The target was an aminotransferase class I/classII large domain-containing protein from a Dehalococcoidia bacterium.

Target sequence, possibly a single domain: MMEKFRIRRKIVHEGLNSIEGIDCRLPLGAFYAFPNISGTGLTSSEFAGKAFDEYGVALLSGTAFGKYGDNYIRISFANSEDNLSLAIDRLSKMIKDLH

Starting antibody Fv, with each chain numbered sequentially: VH: QVQLQQSGPGLVKPSGTLSLTCAVSGASISDGVPWSWVRQSPGRGLEWIGGIADGGRPAYSPSLKSRVTMSVDQPKNQFSLHLTSVTAADTAVYYCARFALGLDYWGQGTLVTVSS VL: DIQLTQSPSSLSVSVGDRVTITCRASQAIYYELAWYQQKPGKAPKLLLYAASFLQSGVPSRFSGSGSGTDFTLTISSLQPEDFATYYCQHSIRGIFFGGGTKVEIK

In silico complex, binder last:
């Protein structure tokens, strides 16, 4: 049980950090990650909206905490390894398409 | 198991300061997940007061921003609410809560009455 | 600010009924909507997050749907412990709650 969560955490942590402009600390708490996406040139709302509308990835913005949270998104990794890998691939494509 | 335990006085005089503390067990308060205060009254329903995200910078509801401060005591694994210049309109049940993908853990609630 | 309007404000129902509660946002909030149950004298309890995902320990009779502006909480077959007040909440540029829907025994 714990081994599956460690694998999913590794997929998300390493996968997000491989994307240009995204910096994700190792998740220390529950089954969530809060990567910094400020290096992408998108705000939190722009990132979440684009991911949903154009790339089919449902994630949450960090905008609840105003300007501070505008650099972050909120991601659950309570999902299958395949679905997490697919989401990472789609986000990577999204960022590549910005350039 | 994450648990949130509230403490603080339930009676505050008008013009005084409301002060509440939330002690967290089962998780570190510095684990990157934001921690919030919410209040509830018959006239206002549920109202978010503010919170502290990772990195320690608070965010406050615009309607309360001028009167509210929040702080973290990392060694005690606690966070606190201070609301100044209170009036009867501030009478409410006050909750601390953790904000992950929703407000998933809540304190037990503290009724704070503002009365002479 | 993005306002949430819940309807109805209250309803009277019987055990076994299918219950539907709506929450409408004044602007698009995508999937950033959560649902809470509250019983008198207790803190709210998270039921669903991201519009349709059940929080751990929540019975499967609770479900959520919607995206954008129009969201629905459904209780497929109401149980005695489900008489409560239900709130929606979004987290776009702040944290804001709907006005609540009181589900009462008929």
């Amino acid at each position: 049980m714990m081994e599956k969560f460690r694998i999913r955490r590794k997929i998300v942590h390493e996968g997000l950090n491989s994307i240009e402009g995204i910096d994700c600390r190792l998740p220390l708490g529950a089954f969530y990650a809060f990567p910094n996406i400020s290096g992408t040139g998108l705000t939190s709302s722009e990132f979440a909206g684009k991911a949903f509308d154009e790339y089919g990835v449902a994630l949450l913005s960090g905008t609840a905490f105003g300007k501070y949270g505008d650099n972050y998104i909120r991601i659950s990794f309570a999902n299958s390894e395949d679905n997490l890998s697919l989401a990472i691939d789609r986000l990577s494509k999204m960022i590549k398409d910005l350039h | 198991q994450v648990q949130l335990q509230q403490s603080g006085p339930g009676l505050v005089k008008p013009s005084g300061t409301l002060s509440l503390t939330c002690a967290v067990s089962g998780a570190s308060i510095s684990d990157g997940v934001p921690w919030s205060w919410v209040r509830q009254s018959p006239g206002r329903g549920l109202e978010w007061i503010g919170g502290i995200a990772d990195g320690g910078r608070p965010a406050y509801s615009p309607s309360l921003k001028s009167r509210v401060t929040m702080s973290v005591d990392q060694p005690k694994n606690q966070f606190s609410l201070h609301l100044t210049s209170v009036t009867a309109a501030d009478t409410a049940v006050y909750y601390c809560a953790r904000f992950a993908l929703g407000l998933d853990y809540w304190g037990q609630g503290t009724l704070v009455t503002v009365s002479s | 600010d993005i306002q949430l309007t819940q309807s109805p404000s209250s309803l009277s129902v019987s055990v076994g009924d299918r219950v539907t509660i709506t929450c409408r946002a004044s602007q698009a909030i995508y999937y950033e909507l959560a649902w809470y149950q509250q019983k008198p004298g207790k803190a709210p309890k998270l039921l669903l997050y991201a519009a349709s995902f059940l929080q751990s320990g929540v019975p499967s009779r609770f479900s959520g749907s919607g995206s954008g502006t129009d969201f629905t909480l459904t209780i497929s077959s109401l149980q005695p412990e489900d008489f409560a007040t239900y709130y929606c909440q979004h987290s776009i540029r702040g944290i804001f709650f709907g006005g609540g829907t009181k589900v009462e025994i008929k």

All structures and effects on binding described here were computed predictions, not measurements.

## Variant 1: both CDR3 loops

Heavy-chain F99G + light-chain R93Q gave a variant whose predicted binding was far weaker than that of the reference, the best design so far and here the starting antibody. Heavy-chain F99 had packed against target A64, F65 and R74, while light-chain R93 had hydrogen-bonded to target T63 through its backbone. Glutamine keeps that backbone, whereas glycine removes a whole aromatic ring, making F99G the likelier culprit. The variant could not be placed confidently on the target, so its contacts were unknown.

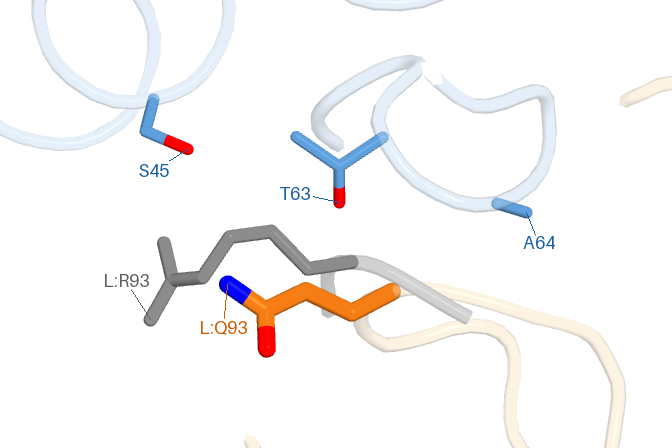
Light-chain R93Q near target S45, T63 and A64, with the old side chain gray, the new one orange and target residues blue. Here and below, any dashes link polar atoms that lie close in one sampled model; the discussion ignores those that don't recur across predictions.

## Variant 2: CDR-H2 and CDR-L3

With heavy-chain I52Y + heavy-chain G55L + light-chain I95F, the antibody was expected to bind worse. Heavy-chain I52 had only grazed target F65, heavy-chain G55 had no consistent contact, and light-chain I95 had rested on target A64. Every swap added bulk, so crowding was plausible, but no dependable pose emerged to show it.

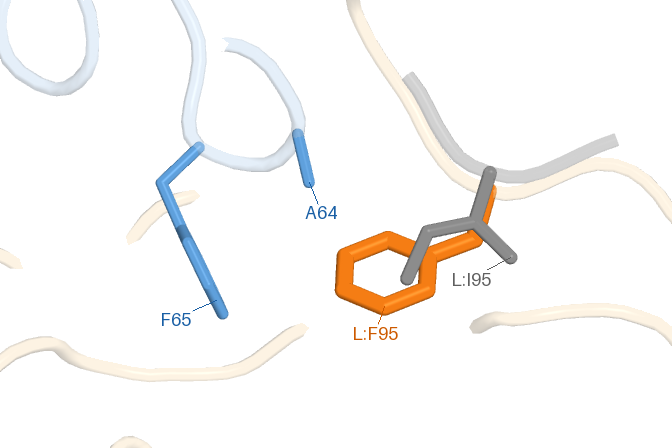
Light-chain I95F beside target A64 and F65.

## Variant 3: two aromatic positions

After heavy-chain F99S + light-chain Y31F, predicted affinity was much lower, and the binding geometry was uncertain. Light-chain Y31 had lain against target F52 and A58, and phenylalanine preserves its ring. Serine leaves only a small polar group where heavy-chain F99 had met target F65. That seemed the larger loss, although the swaps were not tested separately.

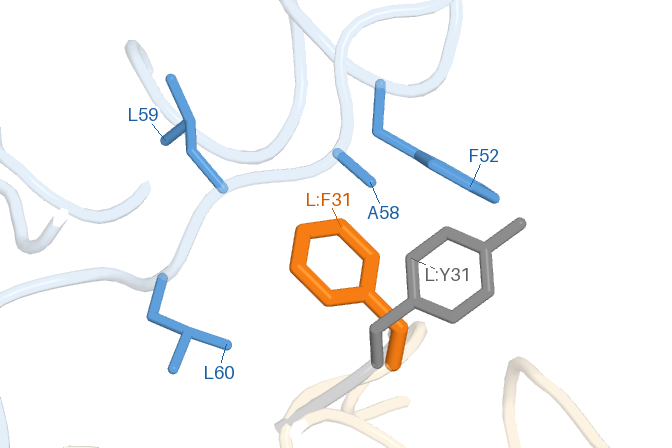
Light-chain Y31F, laid onto the reference pose, with target F52, A58, L59 and L60.

## Variant 4: both CDR1 loops

The heavy-chain G32D + light-chain Y30L variant had far weaker computed binding than the reference. Heavy-chain G32 had just brushed target F34, as light-chain Y30 had target D53. Aspartate beside a hydrophobic ring could be unfavorable, but these faint contacts, with no reliable new pose, did not explain so large a drop.

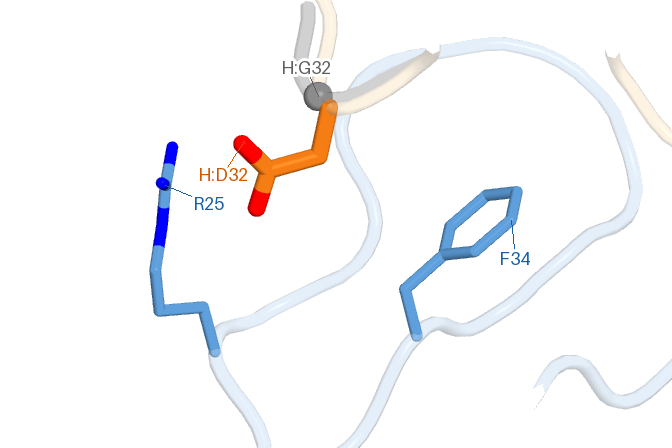
Heavy-chain G32D, laid onto the reference pose, near target R25 and F34.

## Variant 5: changes of charge

Given heavy-chain D54N + heavy-chain L101R + light-chain R93S, the binder was predicted to bind much worse. Heavy-chain D54 had formed a salt bridge with target R25, which neutral asparagine cannot do. Heavy-chain L101 had nestled among target Y32, L60, R74 and S76, where arginine would bring one positive charge close to another. The bonding of light-chain R93 to target T63 had needed only backbone. With no trustworthy pose, the blame could not be divided.

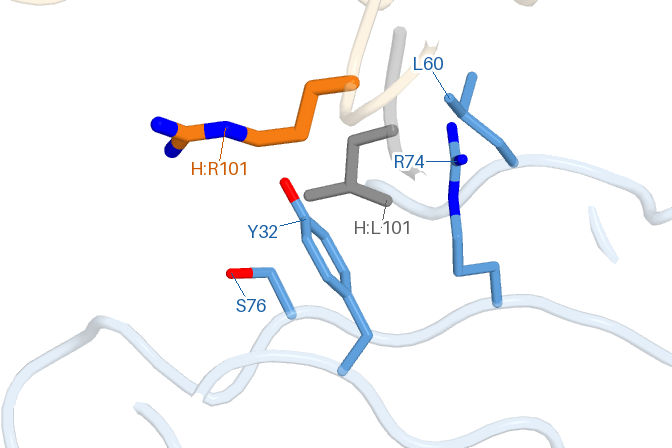
Heavy-chain L101R among target Y32, L60, R74 and S76.

## Variant 6: CDR-L1 and CDR-L3

Following light-chain E32T + light-chain G94S, modelled affinity fell steeply and no pose was convincing. Light-chain E32 had packed on target L60 and S61, hydrogen-bonded to both the side chain and backbone of S61, and formed a salt bridge with target R74. Threonine is shorter and uncharged, so it probably could not sustain that network. Serine may also have disturbed the backbone bond between light-chain G94 and target A64.

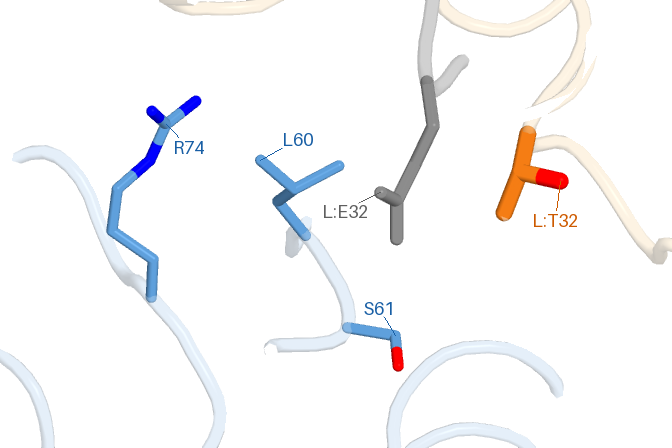
Light-chain E32T with target L60, S61 and R74.

## Variant 7: CDR-H1

For heavy-chain G32L, predicted binding was about level with the reference. The glycine had hardly reached target F34, whereas leucine leaned on target R25, and light-chain S91 gained a backbone hydrogen bond to target T63. The larger side chain was tolerated, but added contacts brought no clear benefit, and the starting antibody remained the reference.

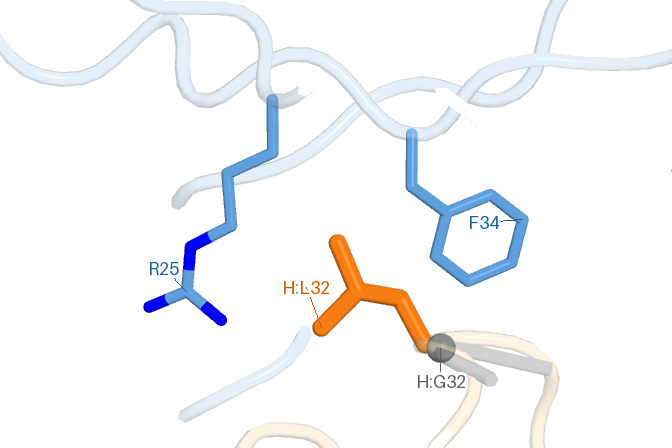
Heavy-chain G32L near target R25 and F34.

## Variant 8: CDR-H2 and CDR-H3

With heavy-chain G51Y + heavy-chain L101Y, the antibody was expected to bind less well. Heavy-chain G51 had skimmed target F65, and heavy-chain L101 had already fitted among target Y32, L60, R74 and S76. A large, rigid ring may have been too much at either site, though the pose was too uncertain to tell.

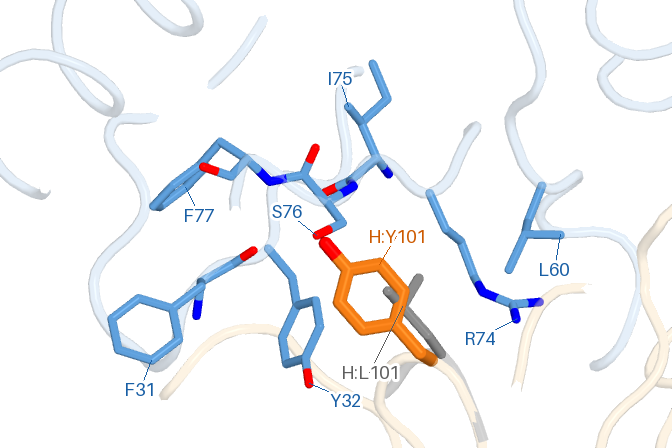
Heavy-chain L101Y, laid onto the reference pose, with nearby target residues including Y32, L60, R74 and S76.

## Variant 9: CDR-H1, CDR-L1 and CDR-L3

After heavy-chain S30T + light-chain Y31I + light-chain I92W, predicted affinity was higher. Light-chain I92 had barely reached target S61 and T63, but the broader tryptophan packed against target S45 and S61. Light-chain I31 kept the tyrosine's contacts with target F52 and A58, and heavy-chain T30 stayed as marginal to target R25 as serine had been.

Elsewhere, heavy-chain R98 gained a hydrogen bond to target Y32 and light-chain A50 met target L60, while heavy-chain F99 left target R74. The extra surface covered by tryptophan was a plausible, though unisolated, source of the gain. All three swaps entered the new reference.

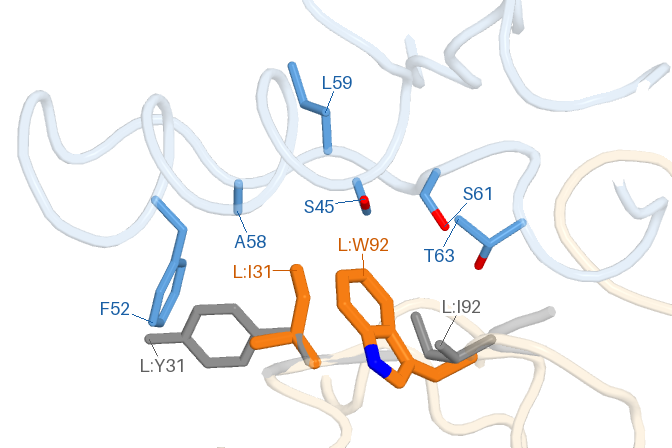
Light-chain Y31I + I92W with target S45, F52, A58, L59, S61 and T63.

## Variant 10: CDR-H1 and CDR-L1

The heavy-chain P34A + light-chain I31Y variant had far weaker predicted binding than this reference, and no secure pose. Heavy-chain P34 had packed on target F65, and alanine offers less surface and less loop rigidity. The other swap restored the original tyrosine facing target F52 and A58. Because the starting antibody had accommodated that tyrosine, losing proline was the stronger suspect, though not a proven one.

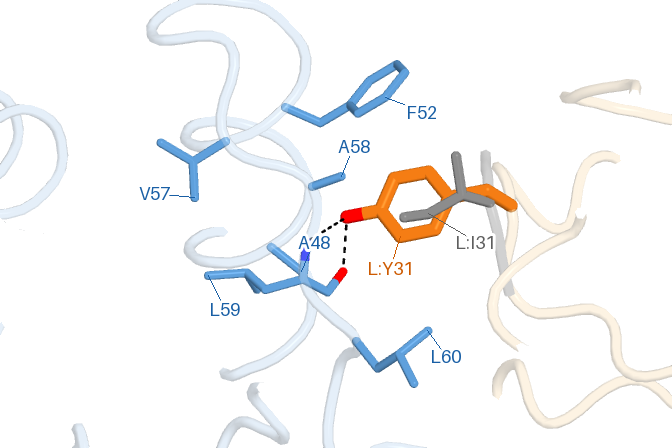
Light-chain I31Y with nearby target residues including F52, A58 and L60.

## Variant 11: CDR-L3

With light-chain R93K alone, the antibody was computed to bind better. Lysine retained the backbone hydrogen bond to target T63 and also packed against that residue. Heavy-chain D54 gained a hydrogen bond to target Y68, and light-chain Y30 now packed on and hydrogen-bonded to target D53. Since the charge was unchanged, the slimmer side chain may simply have let the antibody seat better. This variant became the reference.

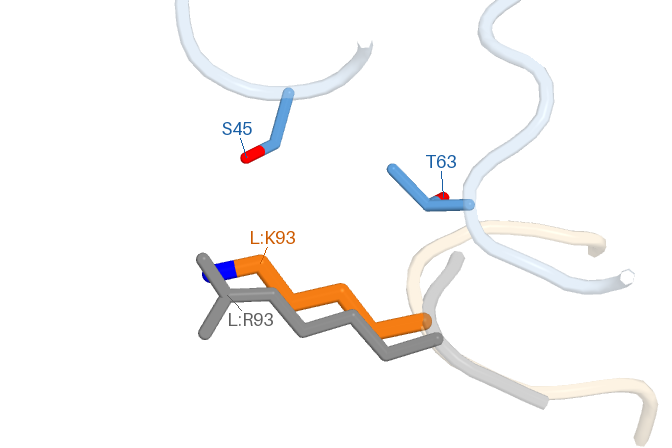
Light-chain R93K beside target S45 and T63.

## Variant 12: CDR-H3

After heavy-chain A100G, predicted affinity was lower. Glycine kept the backbone hydrogen bond to target R74 but lost alanine's packing on target Y32. Heavy-chain A53 and D54 also lost their contacts with target Y68, and light-chain Y30 its hydrogen bond to target D53. The methyl group apparently mattered, whether by touching the target's ring or by steadying the loop.

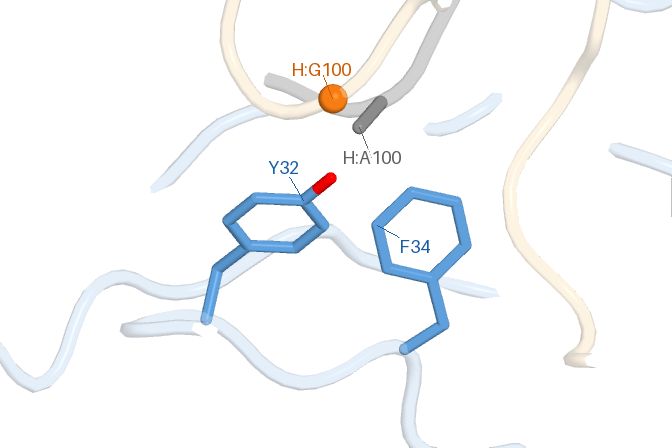
Heavy-chain A100G near target Y32 and F34.

## Variant 13: either side of heavy-chain A100

Modelled binding of the heavy-chain F99Y + L101V variant was much weaker than that of the reference. Tyrosine still packed on target F65, but the shorter valine reached only target Y32 and L60, giving up R74 and S76. Heavy-chain V33 and R98 lost their contacts with target Y32, and light-chain Y30 its hydrogen bond to target D53, although light-chain F53 picked up target A58. An underfilled site at heavy-chain 101 would fit this result, but the added hydroxyl at 99 could also have contributed.

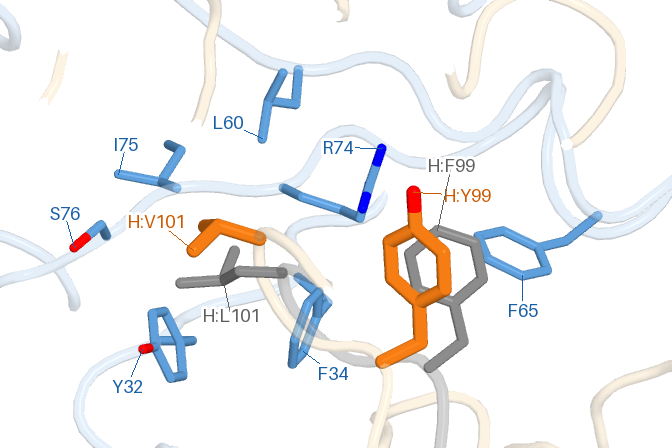
Heavy-chain F99Y + L101V with surrounding target residues including Y32, L60, F65, R74 and S76.

## Variant 14: CDR-H3 and CDR-L1

Carrying heavy-chain L101Y + light-chain I31K, the antibody was expected to bind far worse. Tyrosine again replaced the leucine set among target Y32, L60, R74 and S76, while lysine put a charge where light-chain I31 had met hydrophobic target F52 and A58. Either could have been costly, and no clear pose distinguished them.

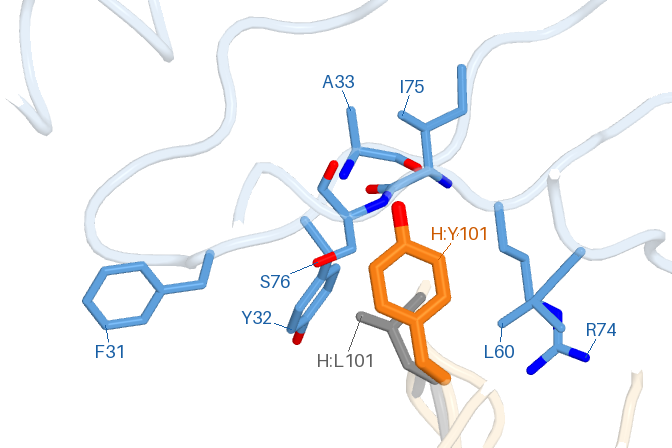
Heavy-chain L101Y, laid onto the reference pose, amid target residues including Y32, L60 and R74.

## Variant 15: two CDR-L3 positions

After light-chain S91G + G94V, computed affinity dropped sharply and the placement was unreliable. Light-chain S91 had hydrogen-bonded to target R74, and glycine lacks its hydroxyl. Light-chain G94 had only lightly touched target T63 and A64, but branched valine may have distorted a turn that depended on glycine's flexibility.

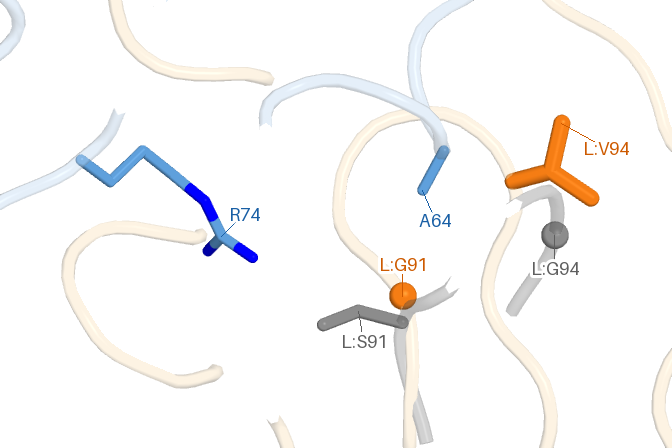
Light-chain S91G + G94V, laid onto the reference pose, with target A64 and R74.

## Variant 16: heavy-chain position 100

The heavy-chain A100E variant had far weaker predicted binding than the reference. Glutamate kept both the packing on target Y32 and the backbone bond to target R74, and heavy-chain F99 regained R74. However, hydrogen bonds from heavy-chain R98 to target Y32 and heavy-chain D54 to target Y68 disappeared, as did light-chain Y30's packing on target D53. Together with A100G, this suggested a site suited to a small nonpolar group, where a long, charged one unsettled the interface.

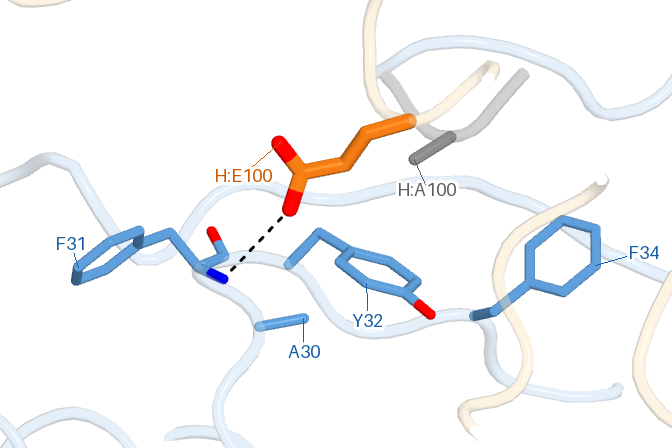
Heavy-chain A100E near target A30, F31, Y32 and F34.

## Variant 17: neighbors in CDR-H1

With heavy-chain G32L + V33P, the antibody was predicted to bind better. Leucine traded the glycine's backbone hydrogen bond to target Y68 for packing on target F34 and Y72, while proline kept valine's contacts with target Y32 and F34. Heavy-chain A59 gained target Y68, and heavy-chain F99 gained target A64 and R74. These gains came despite heavy-chain D54 losing its bonds to target R25 and Y68, and light-chain K93 its packing on target T63.

G32L alone had made little difference in the starting antibody, where it faced target R25. Proline may have redirected it toward the aromatic residues, though the background had changed too. Both swaps were kept.

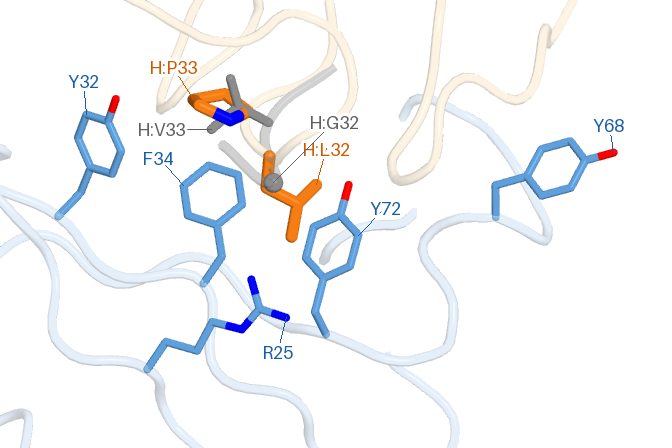
Heavy-chain G32L + V33P with target R25, Y32, F34, Y68 and Y72.

## What the target favored

Variant 17 was the best design overall, combining heavy-chain S30T + G32L + V33P with light-chain Y31I + I92W + R93K. It had a confidently modelled interface and far stronger predicted binding than the starting antibody.

Final sequence: VH: QVQLQQSGPGLVKPSGTLSLTCAVSGASITDLPPWSWVRQSPGRGLEWIGGIADGGRPAYSPSLKSRVTMSVDQPKNQFSLHLTSVTAADTAVYYCARFALGLDYWGQGTLVTVSS VL: DIQLTQSPSSLSVSVGDRVTITCRASQAIYIELAWYQQKPGKAPKLLLYAASFLQSGVPSRFSGSGSGTDFTLTISSLQPEDFATYYCQHSWKGIFFGGGTKVEIK

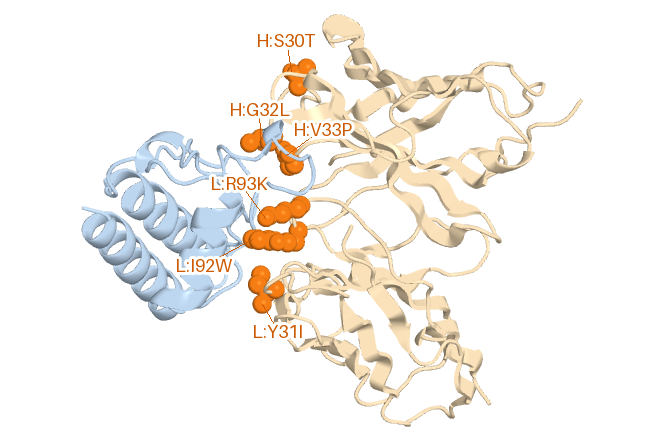
The final complex, with the target pale blue, the binder pale orange and side chains that differ from the start shown as orange spheres.

The predictions favored nonpolar heavy-chain packing on the target's aromatic residues: L32 and P33 against target F34, and P34, W48 and F99 against target F65. Heavy-chain 100 suited a small alanine beside target Y32, and 101 a medium-sized leucine reaching target Y32, L60, R74 and S76.

On the light chain, they favored a polar network, with acidic E32 engaging target S61 and R74, S91 bonding to target R74, and the backbone of K93 and G94 meeting target T63. Around it lay light-chain Y30 on target F52 and D53, hydrophobic I31, by now on target L60, and broad W92 on target S45, A48 and S61.

The clearest things to avoid, each tested alone, were glycine or glutamate at heavy-chain 100, while lysine was preferred to arginine at light-chain 93. Every variant replacing heavy-chain P34, F99 or L101, or light-chain E32, S91 or G94, also had weaker predicted binding. Those swaps always came with others, so the case for keeping each residue was suggestive rather than settled.